User: My target is a BetI-type transcriptional repressor C-terminal domain-containing protein, possibly just one domain of it. Where does my antibody Fv sit on it?

Target: MHRLTGIFGTWAALGRLVYDLQTLDAGRFRAFFRRARRDLARLIVEGQHQGEIERALEPELAAASVIGLVDGVLLQQFVEPGVFADPSALARALARSVRKLLQA

Starting binder: VH: EVQLVESGGGLVQPGGSLRLSCAASEFTFLYISMSWVRQAPGKGLEWVSVIWFGIGTDYADSVKGRFTISRDSSKNTLYLQMNSLRAEDTAVYYCARVNFFVPPSYWGQGTLVTVSS VL: DIQMTQPPSPLFASVGDRVTITCRASQSIEGDLAWYQQKPGKAPKLLIYKASNLESGVPSRFSGSGSETEFTLTISSLQPDDFATYYCQQYYSYPETFGQGTKVEIK

Predicted structure:
Amino acid sequence: MHRLTGIFGTWAALGRLVYDLQTLDAGRFRAFFRRARRDLARLIVEGQHQGEIERALEPELAAASVIGLVDGVLLQQFVEPGVFADPSALARALARSVRKLLQA
Amino acid sequence: EVQLVESGGGLVQPGGSLRLSCAASEFTFLYISMSWVRQAPGKGLEWVSVIWFGIGTDYADSVKGRFTISRDSSKNTLYLQMNSLRAEDTAVYYCARVNFFVPPSYWGQGTLVTVSS
Amino acid sequence: DIQMTQPPSPLFASVGDRVTITCRASQSIEGDLAWYQQKPGKAPKLLIYKASNLESGVPSRFSGSGSETEFTLTISSLQPDDFATYYCQQYYSYPETFGQGTKVEIK
């Protein structure tokens, strides 16, 4: 269960993170990400309507990219706890990266 | 429609503890950030705490070490554990959703915490 | 932390007046400034974000301007429903901080 080596170790770490959220198994992974993309796409469409978010972005794909950025950071933090000395500063930097990804 | 409902406020003595809850509907917490903002009676708004995507947390200096923000994504519920409460913690506590780079646009109606002998 | 400063309360005005409320940041926040309206016993309501963008459903008599450190909320013709307290907030850097509020009261 703690075999975290190479590329396959990355998948195990991501699965453990999702499992620690207490709602996700194999079938629930699909449902969870579908709901997450849908919810974020709604927010992205709102931002496009208001002129804050680039109108050329396809909302569901942009949502997938935001999820990828967040999950990619979470994975690194999970695999190497303490790798970032200030997790709050990391989270703020991630928020700014999401802004650059989406802004018009 | 998004709704945020705070609960768990009440009367407590100095030094006591309370746990506030904020139940969310219509969205998933994991990929967004949530915050607590408070307002003492007759005073302005004061940010209290934020939880970032599930990665990290930040606290106002006035509550650091006494308050803990957390969440249960399976229940879409945000928590604020308040320990070692002081009279100056008396306030209405609001939870709010922090959208991407748009400020909090969805606020709960608040729950009152009164710290008094 | 970035300090947000609003003028002293209250600000007295009559229905129909043009009302301006200022907000000053202690350092540049670019355009990451929001304005909220709050009435007694109610949660704050977002009016303006990104200094000048009107939130959906907010009357067009509200407008915002400014950048960097100096910002203004304008109510072009004050209505009875507009007597409330107005807060500015920066969301450029954390902690996100609020001004102390400016209460608009009937003259």
């Amino acid at each position: 269960m703690h075999r975290l080596t190479g590329i396959f170790g990355t998948w195990a770490a991501l699965g453990r993170l999702v499992y620690d959220l207490q709602t996700l198994d194999a079938g629930r992974f699909r449902a969870f990400f579908r709901r997450a993309r849908r919810d974020l796409a709604r927010l992205i469409v709102e931002g496009q309507h208001q002129g804050e978010i680039e109108r050329a972005l396809e909302p569901e794909l942009a949502a997938a990219s935001v999820i990828g950025l967040v999950d990619g950071v979470l994975l690194q933090q999970f695999v190497e706890p303490g790798v970032f000395a200030d997790p709050s500063a990391l989270a703020r930097a991630l928020a700014r990266s999401v802004r650059k990804l989406l802004q018009a | 429609e998004v709704q945020l409902v705070e609960s768990g406020g009440g009367l407590v003595q100095p030094g006591g503890s309370l746990r506030l809850s904020c139940a969310a509907s219509e969205f998933t917490f994991l990929y967004i950030s949530m915050s607590w903002v408070r307002q003492a009676p007759g005073k302005g708004l004061e940010w209290v705490s934020v939880i970032w995507f599930g990665i990290g947390t930040d606290y106002a200096d006035s509550v650091k070490g006494r308050f803990t923000i957390s969440r249960d994504s399976s229940k879409n519920t945000l928590y604020l554990q308040m320990n070692s409460l002081r009279a100056e913690d008396t306030a209405v506590y609001y939870c709010a959703r922090v959208n991407f780079f748009v400020p909090p646009s969805y606020w709960g109606q608040g729950t009152l915490v009164t710290v008094s002998s | 932390d970035i300090q947000m400063t609003q003028p002293p309360s209250p600000l007295f005005a009559s229905v129909g007046d043009r009302v301006t409320i200022t907000c000053r940041a202690s350092q540049s926040i670019e355009g990451d400034l929001a304005w909220y309206q709050q009435k007694p016993g109610k949660a704050p309501k977002l009016l303006i974000y990104k200094a000048s963008n009107l939130e959906s459903g907010v009357p067009s008599r509200f407008s915002g301007s400014g950048s960097e450190t100096e910002f203004t909320l304008t109510i072009s013709s004050l209505q009875p429903d507009d007597f409330a307290t107005y807060y500015c907030q920066q969301y450029y850097s954390y902690p996100e901080t609020f001004g102390q509020g400016t209460k608009v009261e009937i003259k």

Reply: The site is mostly helical, with hydrophobic target residues such as L40, L43, V70, L94 and V98 alongside the charged D39, E52, D71, R92 and R99. All structures and binding effects here are predicted, not measured.

Binder residues carry H: or L: for the heavy or light chain, target residues have no prefix, and numbering is sequential along each chain. The heavy-chain CDR loops cover the hydrophobic surface, while the light chain meets Q50, E52, R92 and R99. The starting binder is the current lead.

User: Would L:Y91F with L:Y94P hurt how this binder sticks to the target?

Reply: No, no real effect is predicted, so the current lead stays. In CDR-L3, H-bonding tyrosines give way to nonpolar residues. L:Y91 has no steady target contact, and phenylalanine only grazes R99. Proline rests against R92 as L:Y94 does, which may explain the tolerance, although L:K50 loses its contact with E52.

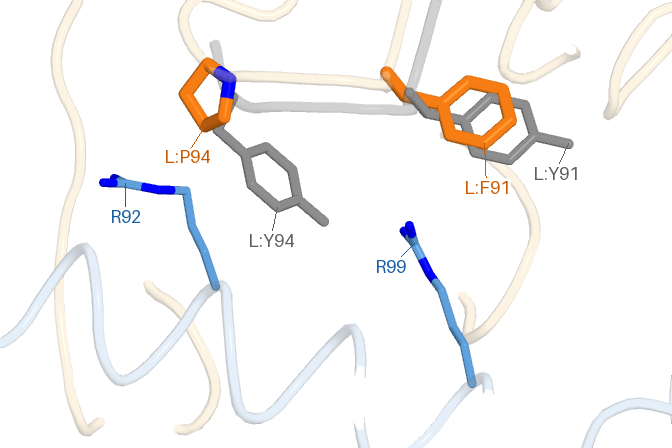
L:Y91F and L:Y94P are shown with R92 and R99, with old side chains gray, new ones orange and target residues blue. Each close-up shows one of several predicted models, with close polar atoms joined by dashes; the text goes by what most predictions agree on, which may be fewer bonds.

User: What is the expected affinity change for H:T28S with L:Y92D?

Reply: None to speak of, and neither edit is kept. In CDR-H1, H:T28 touches target F32 and hydrogen-bonds to D39 through its backbone. Serine, a methyl group smaller, gives up the first contact but keeps the bond. In CDR-L3, neither L:Y92 nor the aspartate engages the target steadily.

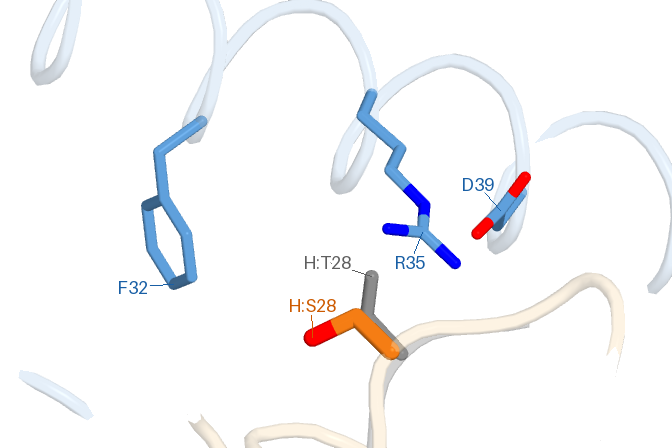
H:T28S is shown with target F32, R35 and D39.

User: Does H:F100Y leave affinity intact?

Reply: Yes, predicted affinity is intact, and the current lead is unchanged. H:F100 in CDR-H3 lies among L40, L43, I44, V98 and L102. Tyrosine instead meets A95, V98 and R99, and the hydrogen bond from L:Y49 to Q50 disappears. The hydroxyl may suit that greasy patch poorly, with the new contacts making up the difference.

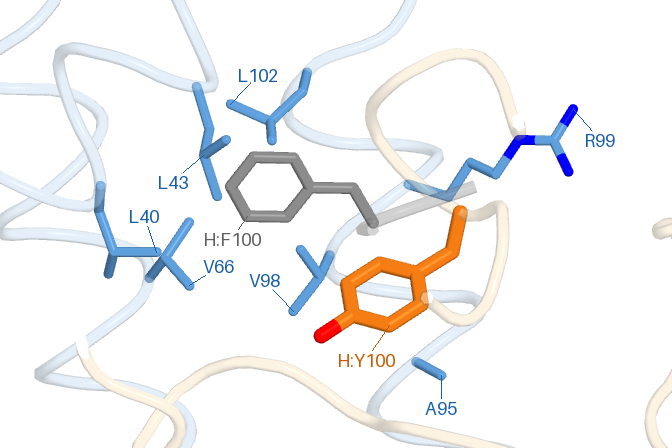
H:F100Y is shown with target residues including L40, L43, A95, V98 and R99.

User: Sort H:I32F into one of three bins: stronger binder, weaker binder, or no change.

Reply: Weaker binder, by prediction, so this design is set aside. H:I32 in CDR-H1 only brushes L40 and L43. Phenylalanine is also hydrophobic, though bulkier and more rigid. The variant cannot be placed reliably on the target, so its contacts offer no explanation.

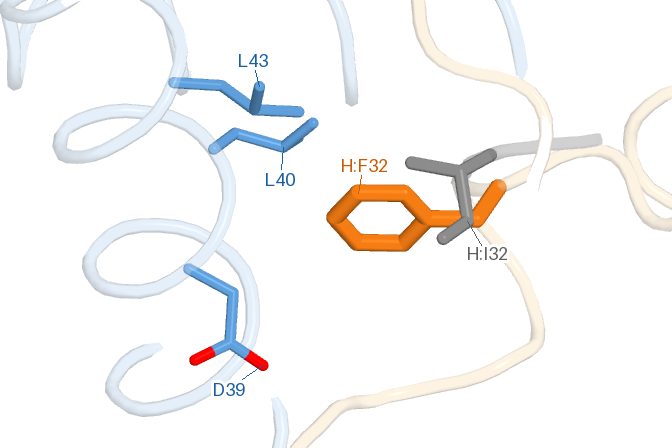
H:I32F is shown with target D39, L40 and L43.

User: Consider H:Y31V. Does it raise, lower, or preserve binding?

Reply: It lowers predicted binding, so tyrosine stays. H:Y31 in CDR-H1 nestles among target F32, A36, L40, I67, V70 and D71, and hydrogen-bonds to D71. The valine design's position is uncertain, but a short side chain without a hydroxyl presumably cannot fill that space or supply that bond.

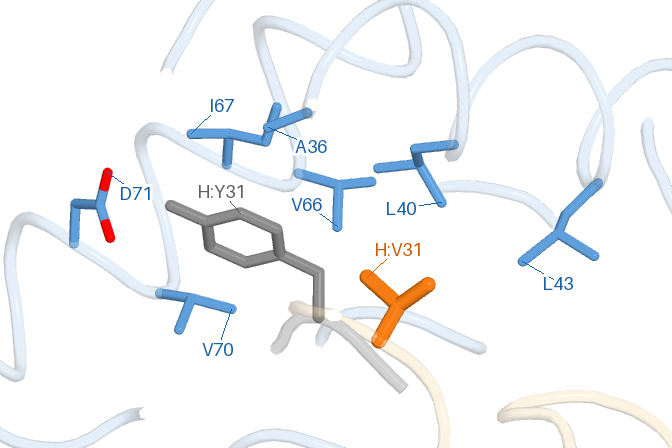
H:Y31V is shown with target residues including A36, L40, I67, V70 and D71.

User: I wonder whether H:F100S makes this a weaker binder.

Reply: Not weaker, just equivalent in the prediction, and the edit is not adopted. Serine gives up the ring's hydrophobic contacts and merely skims A95, V98 and R99. The binder shifts: H:F101 trades E52 and R99 for V98, H:T28 trades target F32 for D39, and H:Y106 gains a hydrogen bond to E46. This rearrangement may compensate. As with tyrosine here, a well-packed residue proves replaceable.

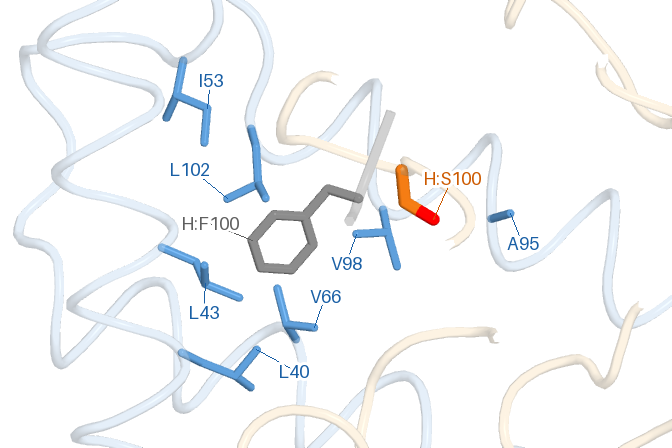
H:F100S is shown with target residues including L40, L43, A95 and V98.

User: Would L:Y94F hurt binding?

Reply: No, it is expected to make little difference, and the current lead stands. Both rings lie against R92, suggesting that the hydroxyl is dispensable. Elsewhere, H:R97 gains a salt bridge and H:Y106 a hydrogen bond to E46, while H:T28 loses target F32 and L:K50 loses E52.

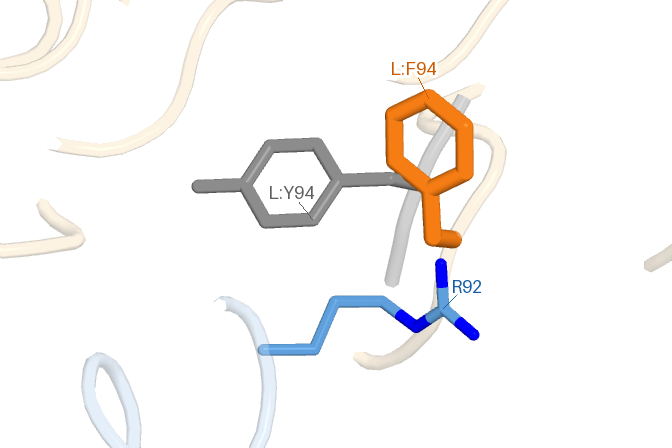
L:Y94F is shown with target R92.

User: What affinity change is expected for L:Y92W?

Reply: Essentially none, so tyrosine remains. L:Y92 makes no lasting target contact, and even the larger tryptophan only grazes R99. This CDR-L3 position seems too peripheral for its side chain to matter much, consistent with the earlier aspartate design.

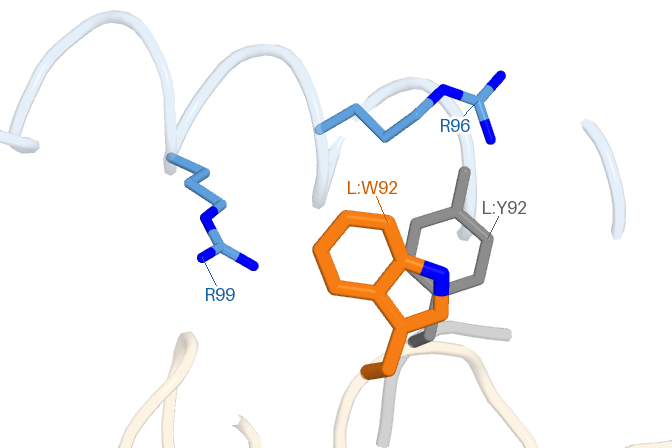
L:Y92W is shown with target R96 and R99.

User: Does H:I32F with H:V102L leave affinity intact?

Reply: Predicted affinity actually increases, and this design becomes the current lead. Where isoleucine brushes L40 and L43, H:F32 settles against both and D39. In CDR-H3, H:V102 has no steady contact, whereas the longer leucine reaches L43 and E52. H:N99 also meets L43, and H:T28 adds a contact with A36 and a hydrogen bond to D39, though H:F100 loses I44.

Since H:I32F alone is predicted to weaken binding, the ring's value appears to depend on its surroundings, perhaps through joint packing around L43. H:V102L is not tried alone, so its independent effect is unknown.

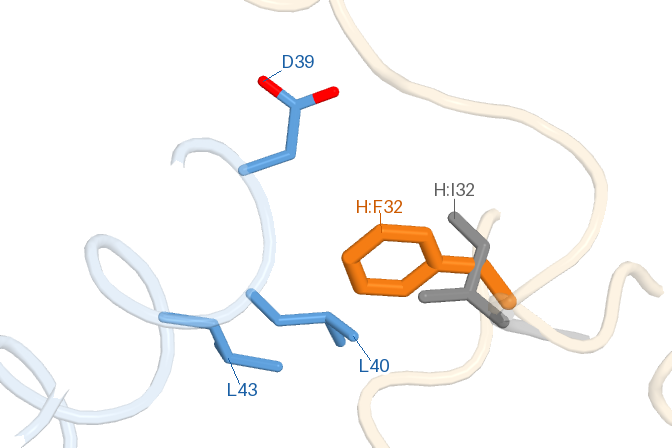
H:I32F is shown beside target D39, L40 and L43.

User: Sort H:D58N with H:P104L: stronger, weaker, or no change?

Reply: Weaker, as modelled, and both edits are dropped. H:D58 in CDR-H2 forms a salt bridge with R92, which neutral asparagine cannot do. H:P104 has no steady target contact, but proline may help shape CDR-H3. With no dependable placement for this design, either edit or both could be responsible.

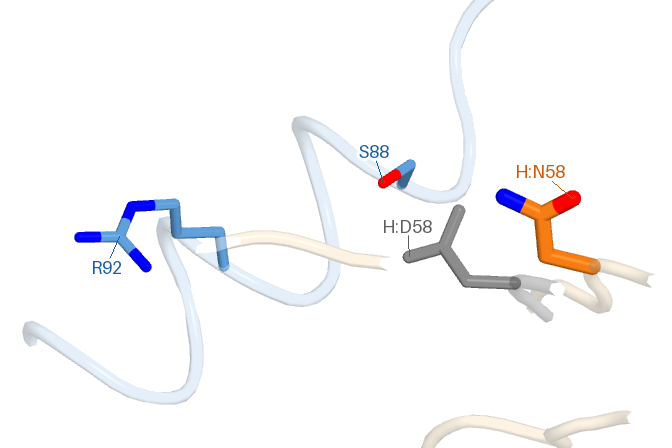
H:D58N is shown with target S88 and R92.

User: Consider H:L30F. Does it raise, lower, or preserve binding?

Reply: It raises predicted binding and joins the current lead. Before the edit, H:L30 in CDR-H1 touches target F8, F32 and L74. Phenylalanine keeps only the latter two, and H:T28 loses its recent gains at A36 and D39. An aromatic ring may fit this nonpolar surface better, but the contacts do not explain the improvement.

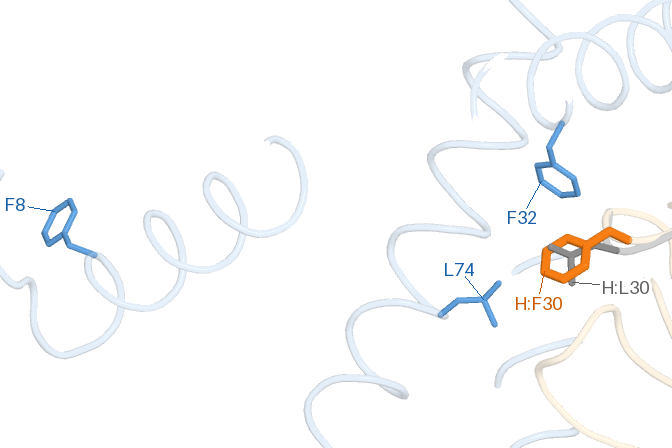
H:L30F is shown with target F8, F32 and L74.

User: Can you tell me whether H:F101Y makes this a weaker binder?

Reply: Yes, it is predicted to be far weaker, so phenylalanine stays. H:F101 in CDR-H3 sits against target E52, I53, R99 and L102. Tyrosine keeps E52 and I53 and picks up G47, but leaves R99 and L102. Its neighbour H:L102 also loses L43. The added hydroxyl may be hard to accommodate, displacing the ring and disturbing the loop.

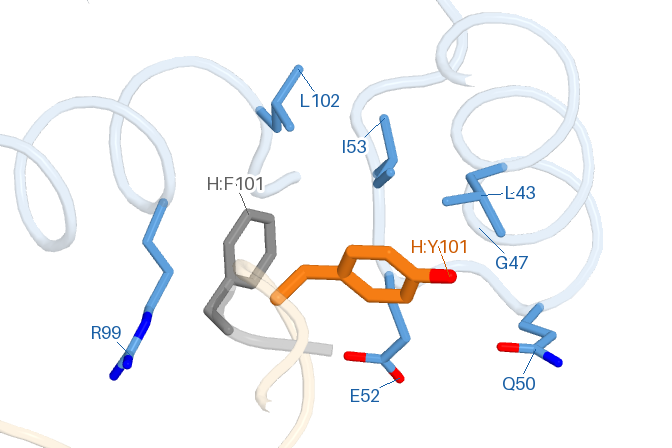
H:F101Y is shown with target residues including G47, E52, I53, R99 and L102.

User: Would L:Y94L hurt how the binder sticks?

Reply: Yes, it is predicted to hurt a great deal, and it is rejected. Tyrosine leans on R92, while leucine finds no steady partner. In CDR-H3, H:F101 loses target I53 and L102, and H:L102 loses L43, although H:F100 gains contacts. The tolerated phenylalanine and proline both retain R92, so that contact may matter more than aromaticity. However, those designs derive from the starting binder, and proline comes with another edit.

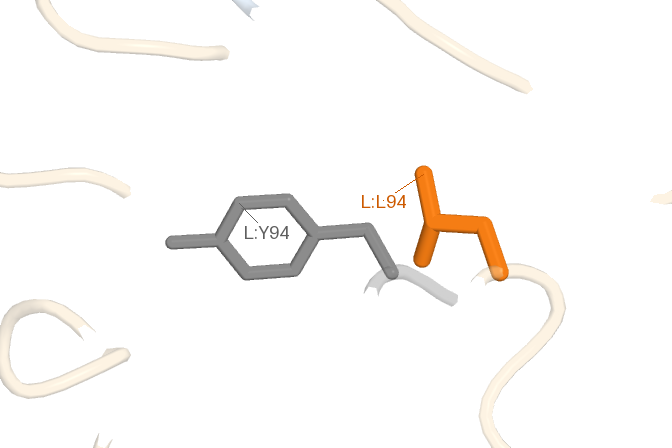
L:Y94L is shown with the old binder laid onto the new pose and no target residue near enough to draw.

User: What is the expected affinity change for H:F53W?

Reply: A large increase, making this design the current lead. H:F53 in CDR-H2 contacts V70 and L94. Tryptophan holds both and extends to A95 and V98, so its larger ring system probably fills this hydrophobic surface more completely. H:T28 also regains A36 and its extra hydrogen bond to D39, while H:Y31 exchanges L40 for F33.

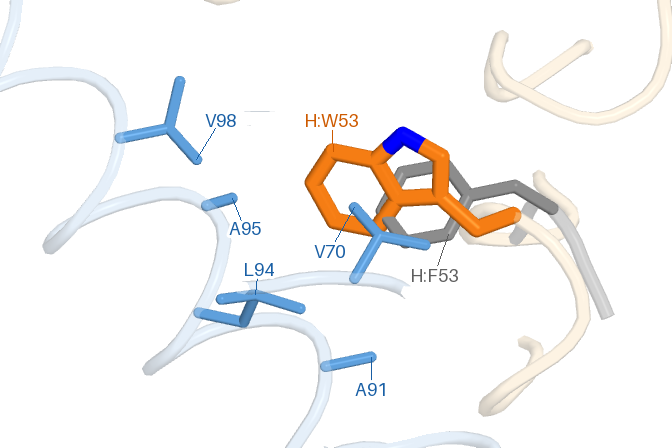
H:F53W is shown with target V70, A91, L94, A95 and V98.

User: Does H:L102P with H:Y106H leave affinity intact?

Reply: No, predicted affinity drops sharply, and neither CDR-H3 edit is kept. Leucine's contacts with L43 and E52 give way to proline's glancing touch on R99. H:Y106 only just reaches E46, and histidine has no steady contact. H:F32 also loses D39, and H:F101 loses Q103. Lost packing and proline's backbone constraint are plausible causes, but the two edits' effects cannot be separated.

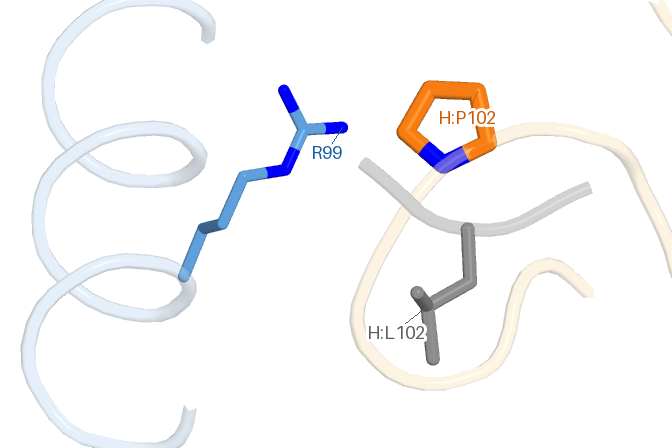
H:L102P is shown with target R99, with the old binder laid onto the new pose.

User: Which bin does H:Y31D belong in: stronger, weaker, or no change?

Reply: Far weaker, by prediction, so the current lead stands. Tyrosine contacts target F32, F33, A36, I67 and V70 and hydrogen-bonds to D71. The variant has no trustworthy placement, but aspartate would presumably put a negative charge in largely nonpolar surroundings beside another acid. Like valine, it also lacks the ring's reach.

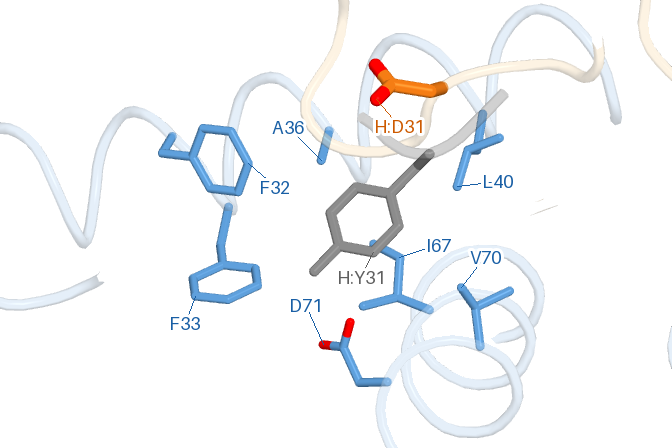
H:Y31D is shown laid onto the earlier design's pose, with target residues including F32, F33, I67, V70 and D71.

User: Which design is best overall?

Reply: The one carrying H:L30F, H:I32F, H:F53W and H:V102L, with the light chain unchanged. It is predicted to bind far better than the start, and its interface is modelled with confidence.

Final binder: VH: EVQLVESGGGLVQPGGSLRLSCAASEFTFFYFSMSWVRQAPGKGLEWVSVIWWGIGTDYADSVKGRFTISRDSSKNTLYLQMNSLRAEDTAVYYCARVNFFLPPSYWGQGTLVTVSS VL: DIQMTQPPSPLFASVGDRVTITCRASQSIEGDLAWYQQKPGKAPKLLIYKASNLESGVPSRFSGSGSETEFTLTISSLQPDDFATYYCQQYYSYPETFGQGTKVEIK

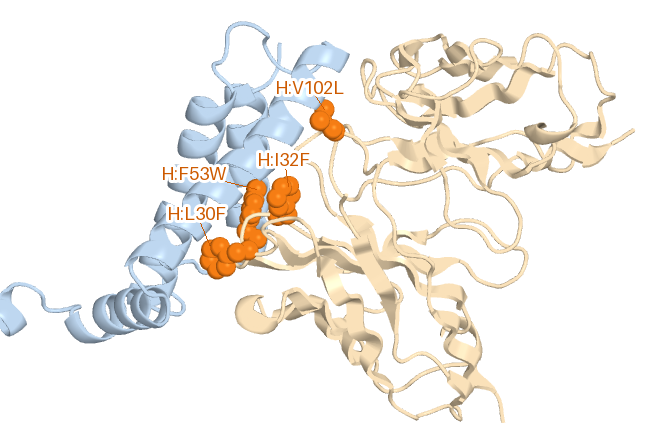
The whole final complex is shown with the target pale blue, the binder pale orange and side chains that differ from the start as orange spheres.

User: What does this target want from a binder?

Reply: The predictions favor large hydrophobic side chains fitted to its helices: tryptophan at H:53 against V70, L94, A95 and V98, phenylalanine at H:30 beside target F32 and L74, and H:F32 paired with H:L102 around L40 and L43. They favor keeping tyrosine at H:31 for packing and its bond to D71, phenylalanine at H:101 near I53, and a residue at L:94 that holds R92, such as tyrosine. Salt bridges from H:D58 to R92 and L:D32 to R99 persist, though neither is tested in isolation. In the starting binder, H:100 and L:92 tolerate quite different side chains.

The predictions argue against valine or aspartate at H:31, an added hydroxyl at H:101, leucine at L:94, and H:I32F on its own. They also disfavor the pairs H:D58N with H:P104L and H:L102P with H:Y106H.